# Design review: an antibody Fv against a Rap1a immunity protein domain

The target is a Rap1a immunity protein domain-containing protein from Nitrobacteraceae: MSHTGGWCRRWLLVLALSSGPLLATAGWQVLQAESQKAKIVGLGATTCQRFSDDVKANPVLRRDYLAWAQGFMSGIILSRPPGVDEGLDLAPVTFDLVGQLHFLEDHCAQNAALDFSDAVEALYKRLRKEGRT

The starting design is an antibody Fv: VH: DVQLQESGPSLVKPSQTLSLTCSVTGDSITSTYWSWIRKFPGNRLEYMGYVSNDGSTFYNPSLKSRISITRDTSKNQYYLDLNSVTTEDTATYYCANNYPVYWGQGTLVTVSA VL: DIVLTQSPATLSVTPGNSVSLSCRASQSVDQFLHWYQQKSHESPRLLIKYTSYRHSGIPSRFSGSGSGTDFTLSINSVETEDFGMYFCQQDNSQHDTFGGGTKLEIK

Predicted starting complex, target first:
Amino acid sequence: MSHTGGWCRRWLLVLALSSGPLLATAGWQVLQAESQKAKIVGLGATTCQRFSDDVKANPVLRRDYLAWAQGFMSGIILSRPPGVDEGLDLAPVTFDLVGQLHFLEDHCAQNAALDFSDAVEALYKRLRKEGRT
Amino acid sequence: DVQLQESGPSLVKPSQTLSLTCSVTGDSITSTYWSWIRKFPGNRLEYMGYVSNDGSTFYNPSLKSRISITRDTSKNQYYLDLNSVTTEDTATYYCANNYPVYWGQGTLVTVSA
Amino acid sequence: DIVLTQSPATLSVTPGNSVSLSCRASQSVDQFLHWYQQKSHESPRLLIKYTSYRHSGIPSRFSGSGSGTDFTLSINSVETEDFGMYFCQQDNSQHDTFGGGTKLEIK
């Protein structure tokens, strides 16, 4: 019965081997999850248009947007591989916070449809260049 | 390149409404806020107000009862209306944006009887 | 309103000399103070943003300094094309205001 049940054993082995498709599915789901873009929250999720209007209408908000930008860039540093950008100065005397605000306002004026977080990413790249000179 | 151009009458009678148009090329007027500024004889500049990206406005308190700034996004234009003008409203009128970074050429408006 | 007082009202200078233009605010504008140049028959041109940041294309002979209530525009080695009006502007409040201007003229 068990030898002529090769159909049954093959059927049972096929069911056991179906764990391979489950492993492949799980691996594929992990790859899909890793490719998903992270969801930005807070002031960085606003548009450059909204940022420009907000700071024009209420200049005190410049500090809030800068604080968000500093937090986001600090997060970028902490998420880099070990040794990458460690010790990058996010407020160098050669490009201080007011200069960084100027950069963000100019970048957003030229790129109104972008999110504020996109402008902050551009600022981060500019600060990396500043640190390498 | 962003360009701004003022247009409208060069002569307005007292008590009438001064109406100007700013035509914008090279950018959408919904990208940022857009301002009106005037320069009086004697070189004094006065910030008159703006219309923001969402259509909200700010007016200089000294003009608030007389000023209106509006826009037409389909024409990429924004407008100044200043009611009940007097000879003291004689000035060169500029449209401008971004600090302002871009200024129109200016248009002289004379208010006289 | 934040009042900006510019001095002197007129400054006569021989080309090649250096000058400093003053702007004083009635209350702190932090670093949100900007400088414009207006030559005869031209529109105003942004020179300096946020006290000391030269706008793109502005010659290095222009520089700005100060903070709070006292600000200075410096022009090293004035050139003939520099003559005209100079205005400071603040945007530390929703109501932007301008200084009364300084006329830079040839001596």

All structures and binding effects described here are computed, and none has been measured. Numbering runs sequentially along each chain rather than following an antibody scheme.

The site is largely helical and has two parts. The first is polar. Target K56 lies against heavy-chain Y33 and Y50, hydrogen-bonds to heavy-chain Y47 and forms a salt bridge with light-chain D96. Target R62 pairs with light-chain D91 and target R50 with heavy-chain D54, while heavy-chain T30 and N53 hydrogen-bond to target Q49.

The second part is more hydrophobic, with acidic edges. Light-chain Y50 and Y53 together cover target V98, G99, L101 and H102, and hydrogen-bond to target E105 and D96, respectively. Heavy-chain Y99 rests against target E105.

## Heavy-chain S52R and light-chain S93Y

With heavy-chain S52R and light-chain S93Y, computed binding goes down sharply from the starting design. The serines, in CDR-H2 and CDR-L3, only graze target D53 and P59, respectively. The mutant cannot be placed reliably on the target, so crowding by the larger side chains is only a possible explanation. Both serines stay.

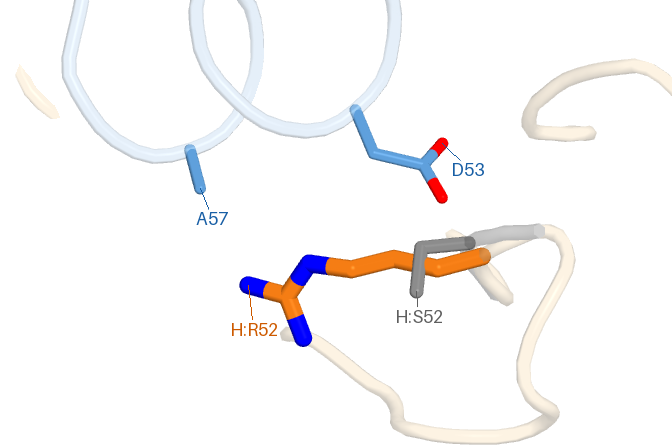
Heavy-chain S52R is overlaid on the earlier pose near target D53 and A57, with the old side chain gray, the new one orange and target residues blue. The close-ups each come from a single predicted structure, whose polar contacts are dashed; the text follows the consensus of the predictions, so the two can differ.

## Light-chain Y50L and D96S

The mutant carrying light-chain Y50L and D96S greatly underperforms the starting design in silico. The CDR-L2 tyrosine covers target V98, L101 and H102 and hydrogen-bonds to target E105, while the CDR-L3 aspartate pairs with target K56. No dependable pose emerges. Leucine lacks the hydroxyl and serine the charge, so either loss could be responsible.

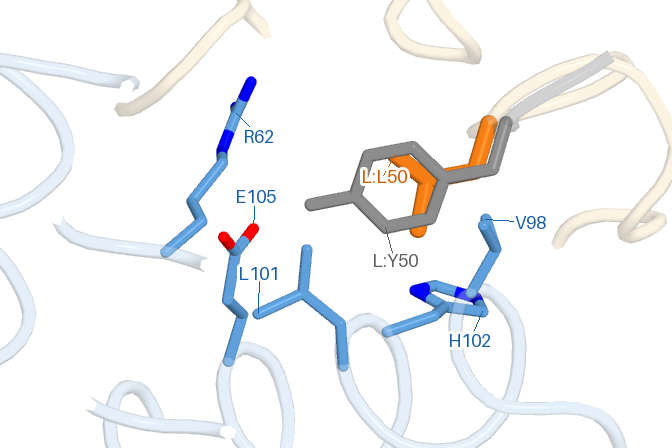
Light-chain Y50L is overlaid on the earlier pose among target R62, V98, L101, H102 and E105.

## Heavy-chain Y33N and light-chain D91S

Heavy-chain Y33N with light-chain D91S sends computed binding far below that of the starting design. The pair removes a CDR-H1 ring lying against target K56 and a CDR-L3 acid paired with target R62. The mutant's position is uncertain, but poorer partners for these basic residues are a plausible cause.

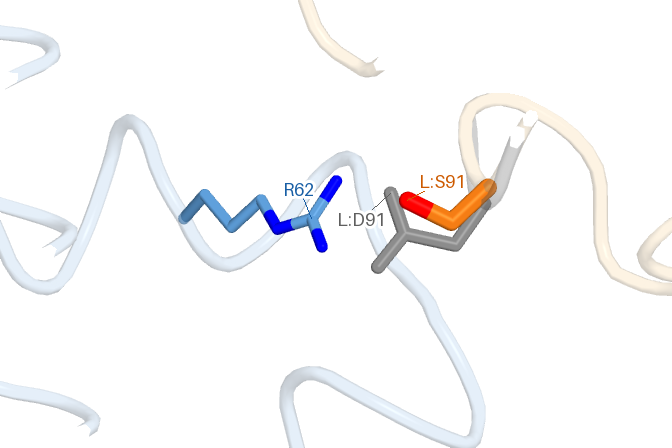
Light-chain D91S is superimposed on the earlier pose beside target R62.

## Heavy-chain S52G and light-chain N92I

Computed binding stays about level with heavy-chain S52G and light-chain N92I, and the starting design remains the best design so far. Before and after, the heavy-chain position just brushes target D53, and the light-chain position target P59 and R62.

Elsewhere, light-chain Y50 gains a hydrogen bond to target R62, and light-chain H55 one to target H102. Losses include the bridge from heavy-chain D54 to target R50 and the bond from light-chain Y53 to target D96. These changes may roughly cancel.

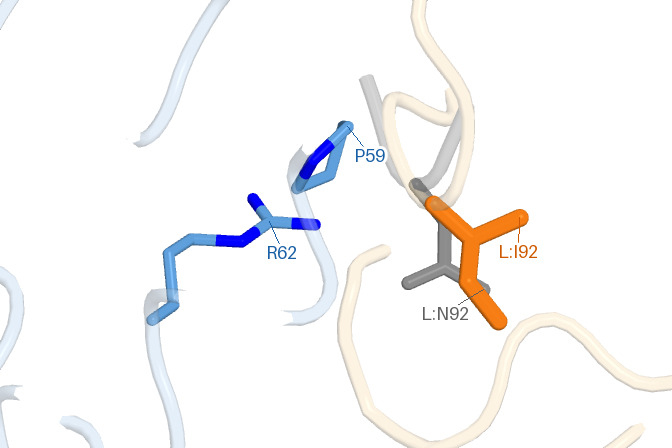
Light-chain N92I is shown with target P59 and R62.

## Heavy-chain P100L and light-chain N92S

Together, heavy-chain P100L and light-chain N92S outperform the starting design in silico, and both are carried forward. Neither proline nor leucine at this CDR-H3 position keeps a steady contact with the target. The light-chain serine, like the asparagine, only skims target P59 and R62.

Heavy-chain Y33 now also lies against target S52, and light-chain Y53 trades a hydrogen bond to the backbone of target G99 for one to that of target D96. Heavy-chain Y47 loses its bond to target K56, and light-chain F32 leaves target L101. These contacts do not clearly explain the gain, and neither mutation can be credited alone.

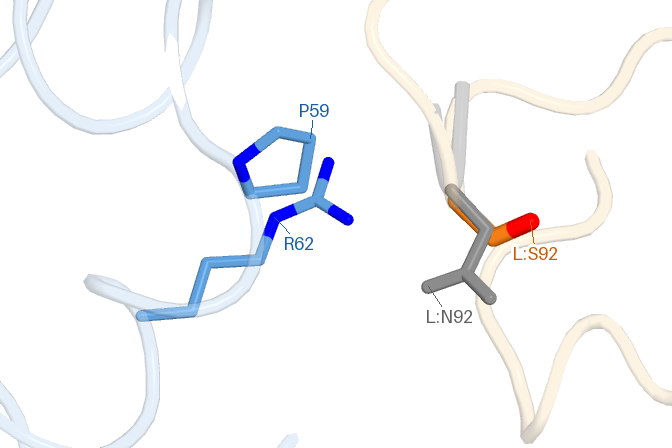
Light-chain N92S appears beside target P59 and R62.

## Heavy-chain D54S and light-chain S92Y

Adding heavy-chain D54S and light-chain S92Y to the best design so far drives computed binding steeply down. The first removes the CDR-H2 charge that pairs with target R50. The second puts a large ring where serine lightly meets target P59 and R62. Lost attraction or added bulk could be at fault, and there is no trustworthy pose to distinguish them.

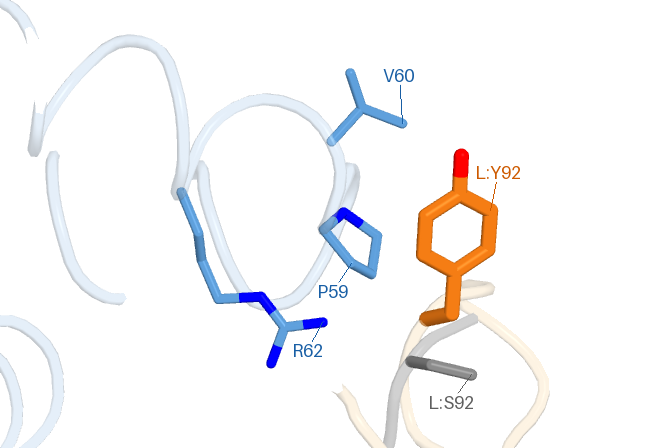
Light-chain S92Y is drawn with target P59, V60 and R62.

## Heavy-chain S52T and Y99F

The heavy-chain S52T and Y99F mutant underperforms the best design so far by a wide margin in silico. Both changes look conservative: one adds a methyl group near target D53, and the other takes the hydroxyl off the CDR-H3 ring against target E105. Yet the mutant finds no convincing pose, and the earlier contacts do not explain so large a drop.

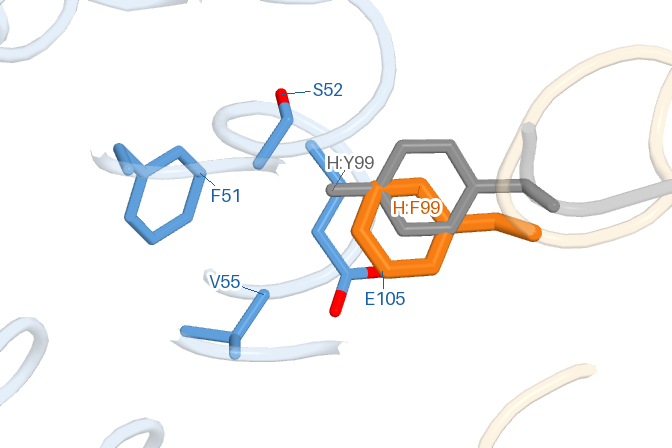
Heavy-chain Y99F is shown with target F51, S52, V55 and E105.

## Heavy-chain Y99D

On its own, heavy-chain Y99D takes computed binding far down from the best design so far. Where tyrosine lies against target E105, aspartate gives up that contact and brings a negative charge close to target D106. Light-chain Y50 also loses packing against target E105, although light-chain F32 and Y53 regain contacts with target L101 and G99. Repulsion from the acidic patch, along with lost packing, is the likely cause.

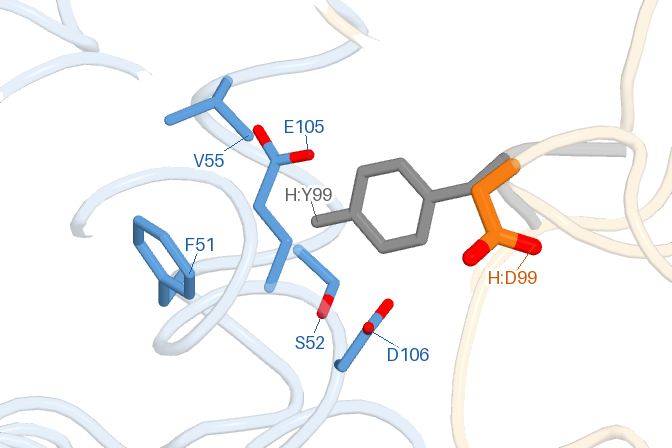
Heavy-chain Y99D is shown with target residues including E105 and D106.

## Light-chain Q31V and D96Y

Against the best design so far, computed binding goes down heavily with light-chain Q31V and D96Y. The CDR-L1 glutamine rests on target V98, and the aspartate pairs with target K56. The new contacts cannot be modelled with confidence. Both mutants that remove this salt bridge fare badly, which suggests that it matters, though each carries another mutation.

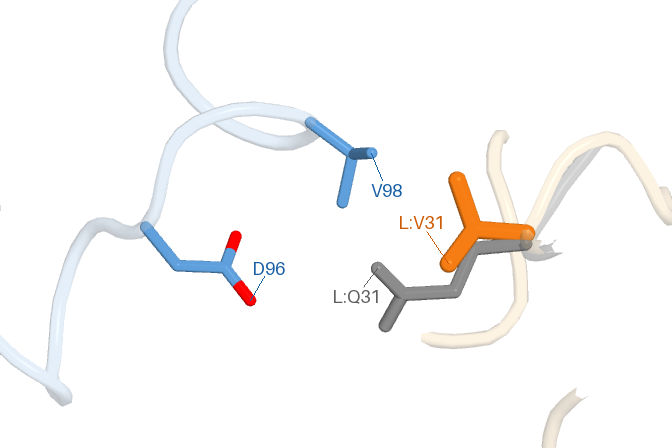
Light-chain Q31V is overlaid on the earlier pose near target D96 and V98.

## Heavy-chain D54E and light-chain Y50N

In silico, the combination of heavy-chain D54E and light-chain Y50N severely underperforms the best design so far. Glutamate keeps the charge that pairs with target R50 but lengthens its reach. Asparagine is probably too small and polar to replace a ring spanning target V98, L101, H102 and E105. With the pose unresolved, the share of each mutation is unknown.

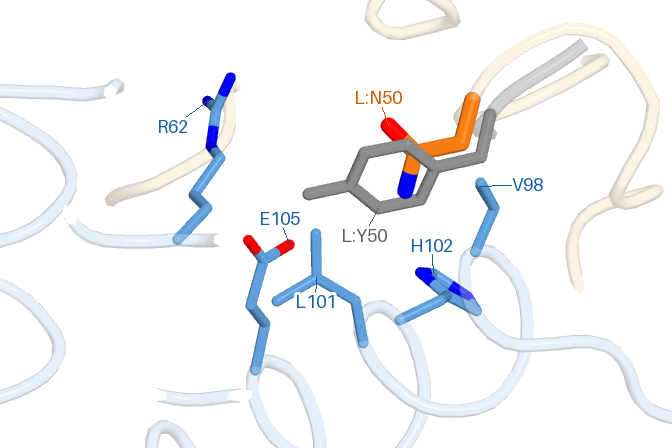
Light-chain Y50N appears with target R62, V98, L101, H102 and E105.

## Light-chain Y50T and Q94W

Light-chain Y50T and Q94W bring computed binding far below that of the best design so far. Threonine scarcely reaches target V98 and H102 and loses the tyrosine's contacts with target L101 and E105. In CDR-L3, tryptophan only grazes target A57 and P59, whereas glutamine sits against A57.

Light-chain Y53 also loses its bond to the backbone of target D96. Heavy-chain Y47 returns to target K56 and light-chain F32 to target L101, apparently without making up for the thinner packing.

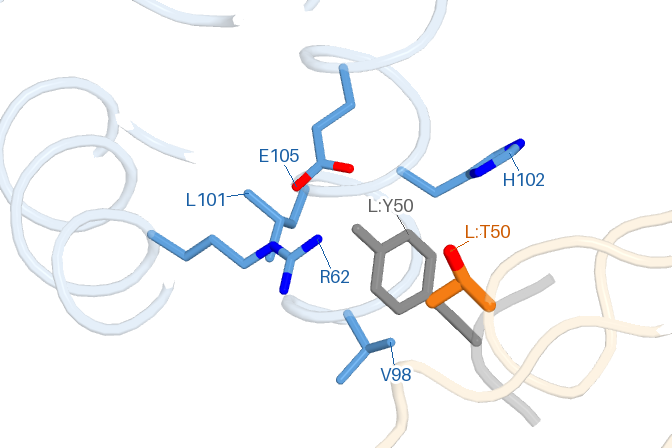
Light-chain Y50T is drawn among target R62, V98, L101, H102 and E105.

## Heavy-chain N53S

Computed binding goes up with heavy-chain N53S, which joins the best design so far. Like the asparagine, the CDR-H2 serine lies against target Q49 and hydrogen-bonds to target D53 through both backbone and side chain. The gain belongs to this mutation, but the unchanged contacts do not explain it. A shorter side chain may make the same bonds with less strain.

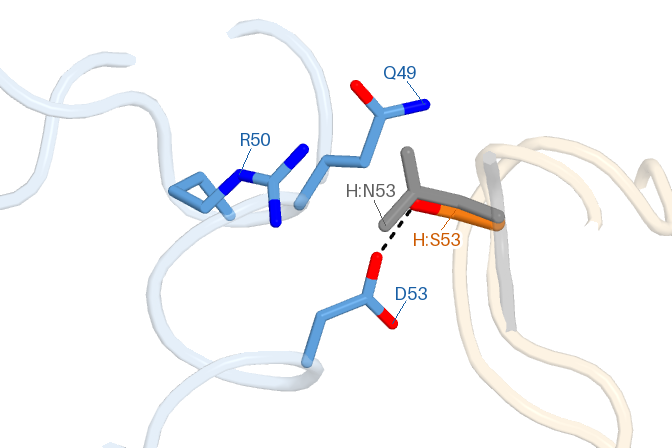
Heavy-chain N53S is shown beside target Q49, R50 and D53.

## Heavy-chain Y99R and light-chain H95N

The mutant with heavy-chain Y99R and light-chain H95N outperforms the best design so far in silico, and both mutations are kept. Arginine preserves the tyrosine's packing against target E105 and extends to target D106, forming a salt bridge. Light-chain position 95 has no lasting target contact in either form.

Charge complementarity is the natural inference, and it fits the poor result for heavy-chain Y99D. It does not explain the mutant containing heavy-chain Y99F, however, and an indirect contribution from light-chain H95N remains possible.

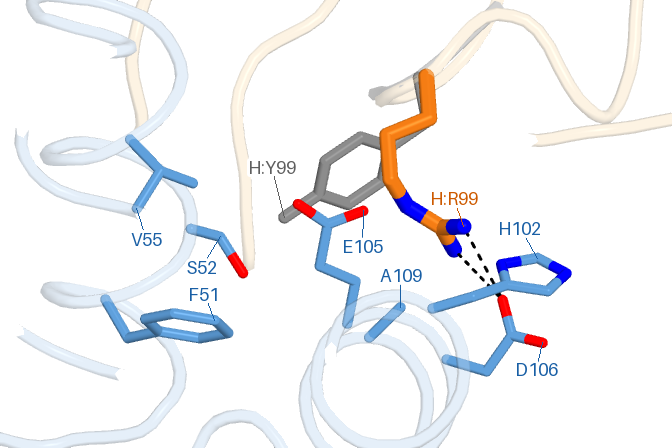
Heavy-chain Y99R is drawn with target residues including H102, E105, D106 and A109.

## Heavy-chain T30L and light-chain Y50K

With heavy-chain T30L and light-chain Y50K, computed binding goes down steeply from the best design so far. In CDR-H1, leucine loses the threonine's backbone hydrogen bond to target Q49. Lysine forms a salt bridge with target E105 and still meets target H102, but it gives up target V98 and L101 and sits near the positive target R62. The pose shifts, and light-chain Y53 loses its bond to the backbone of target D96. The new salt bridge seems too little to offset these costs.

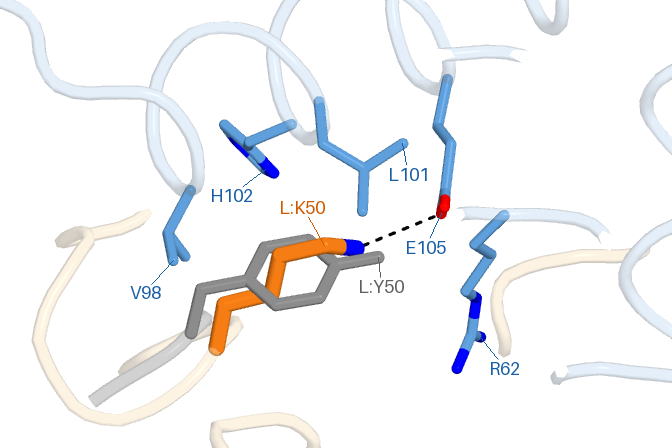
Light-chain Y50K is shown with target R62, V98, L101, H102 and E105.

## Light-chain Q31I and Y50W

The light-chain Q31I and Y50W mutant greatly underperforms the best design so far in silico. Isoleucine keeps the glutamine's contact with target V98. Tryptophan covers target V98, L101, H102 and E105 but lacks the tyrosine's hydrogen bond to E105. Nearby, light-chain Y53 gains contact with target H102 while losing target V98 and its hydrogen bonds to target D96. The larger ring may disturb its neighbor, although the two mutations are not tested separately.

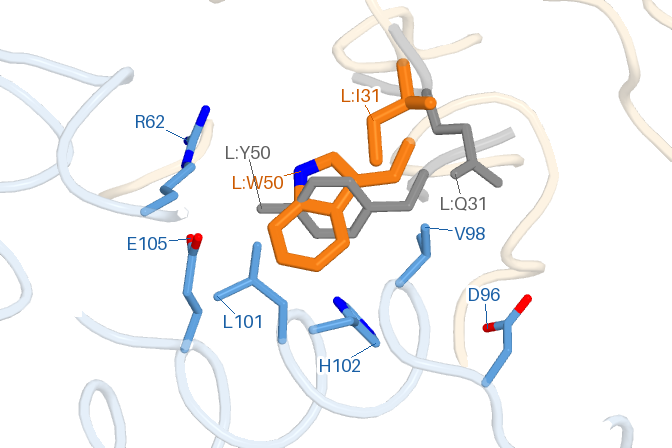
Light-chain Y50W and Q31I appear with target R62, D96, V98, L101, H102 and E105.

## The final design

The best design overall carries heavy-chain N53S, Y99R and P100L with light-chain N92S and H95N. It far outperforms the starting design in silico, and its interface is predicted with confidence.

Its sequence is: VH: DVQLQESGPSLVKPSQTLSLTCSVTGDSITSTYWSWIRKFPGNRLEYMGYVSSDGSTFYNPSLKSRISITRDTSKNQYYLDLNSVTTEDTATYYCANNRLVYWGQGTLVTVSA VL: DIVLTQSPATLSVTPGNSVSLSCRASQSVDQFLHWYQQKSHESPRLLIKYTSYRHSGIPSRFSGSGSGTDFTLSINSVETEDFGMYFCQQDSSQNDTFGGGTKLEIK

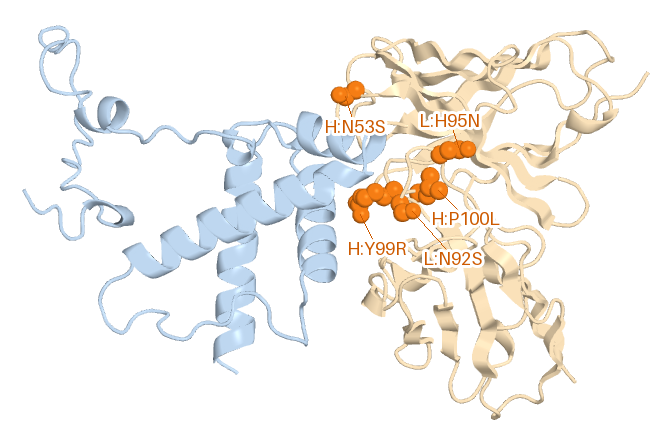
The whole final complex has the target in pale blue, the binder in pale orange and the side chains that differ from the start as orange spheres.

## What this target wants from a binder

The predictions favor tyrosine at light-chain position 50, where it both covers target V98, L101 and H102 and hydrogen-bonds to target E105. Mutants with leucine, asparagine, threonine, lysine or tryptophan there all fare far worse, though each has a second mutation. Light-chain Y53 extends this patch to target D96.

They also favor matched charges: light-chain D91 against target R62, light-chain D96 against target K56, and heavy-chain R99 against target D106. Aromatic rings support the first two pairs, with light-chain F32 on target R62 and heavy-chain Y33 and Y50 on target K56. The bridge from heavy-chain D54 to target R50 is less certain, as it is not among the final contacts.

At heavy-chain position 53, the predictions prefer serine, a small hydrogen-bonding partner for target D53. Heavy-chain L100 and light-chain S92 and N95 are worth retaining, although their individual effects are unknown.

The clearest thing to avoid is an acid at heavy-chain position 99. Paired mutations also argue, less firmly, against replacing light-chain Y50, removing light-chain D91 or D96, and placing arginine at heavy-chain position 52 or tyrosine at light-chain position 92 or 93.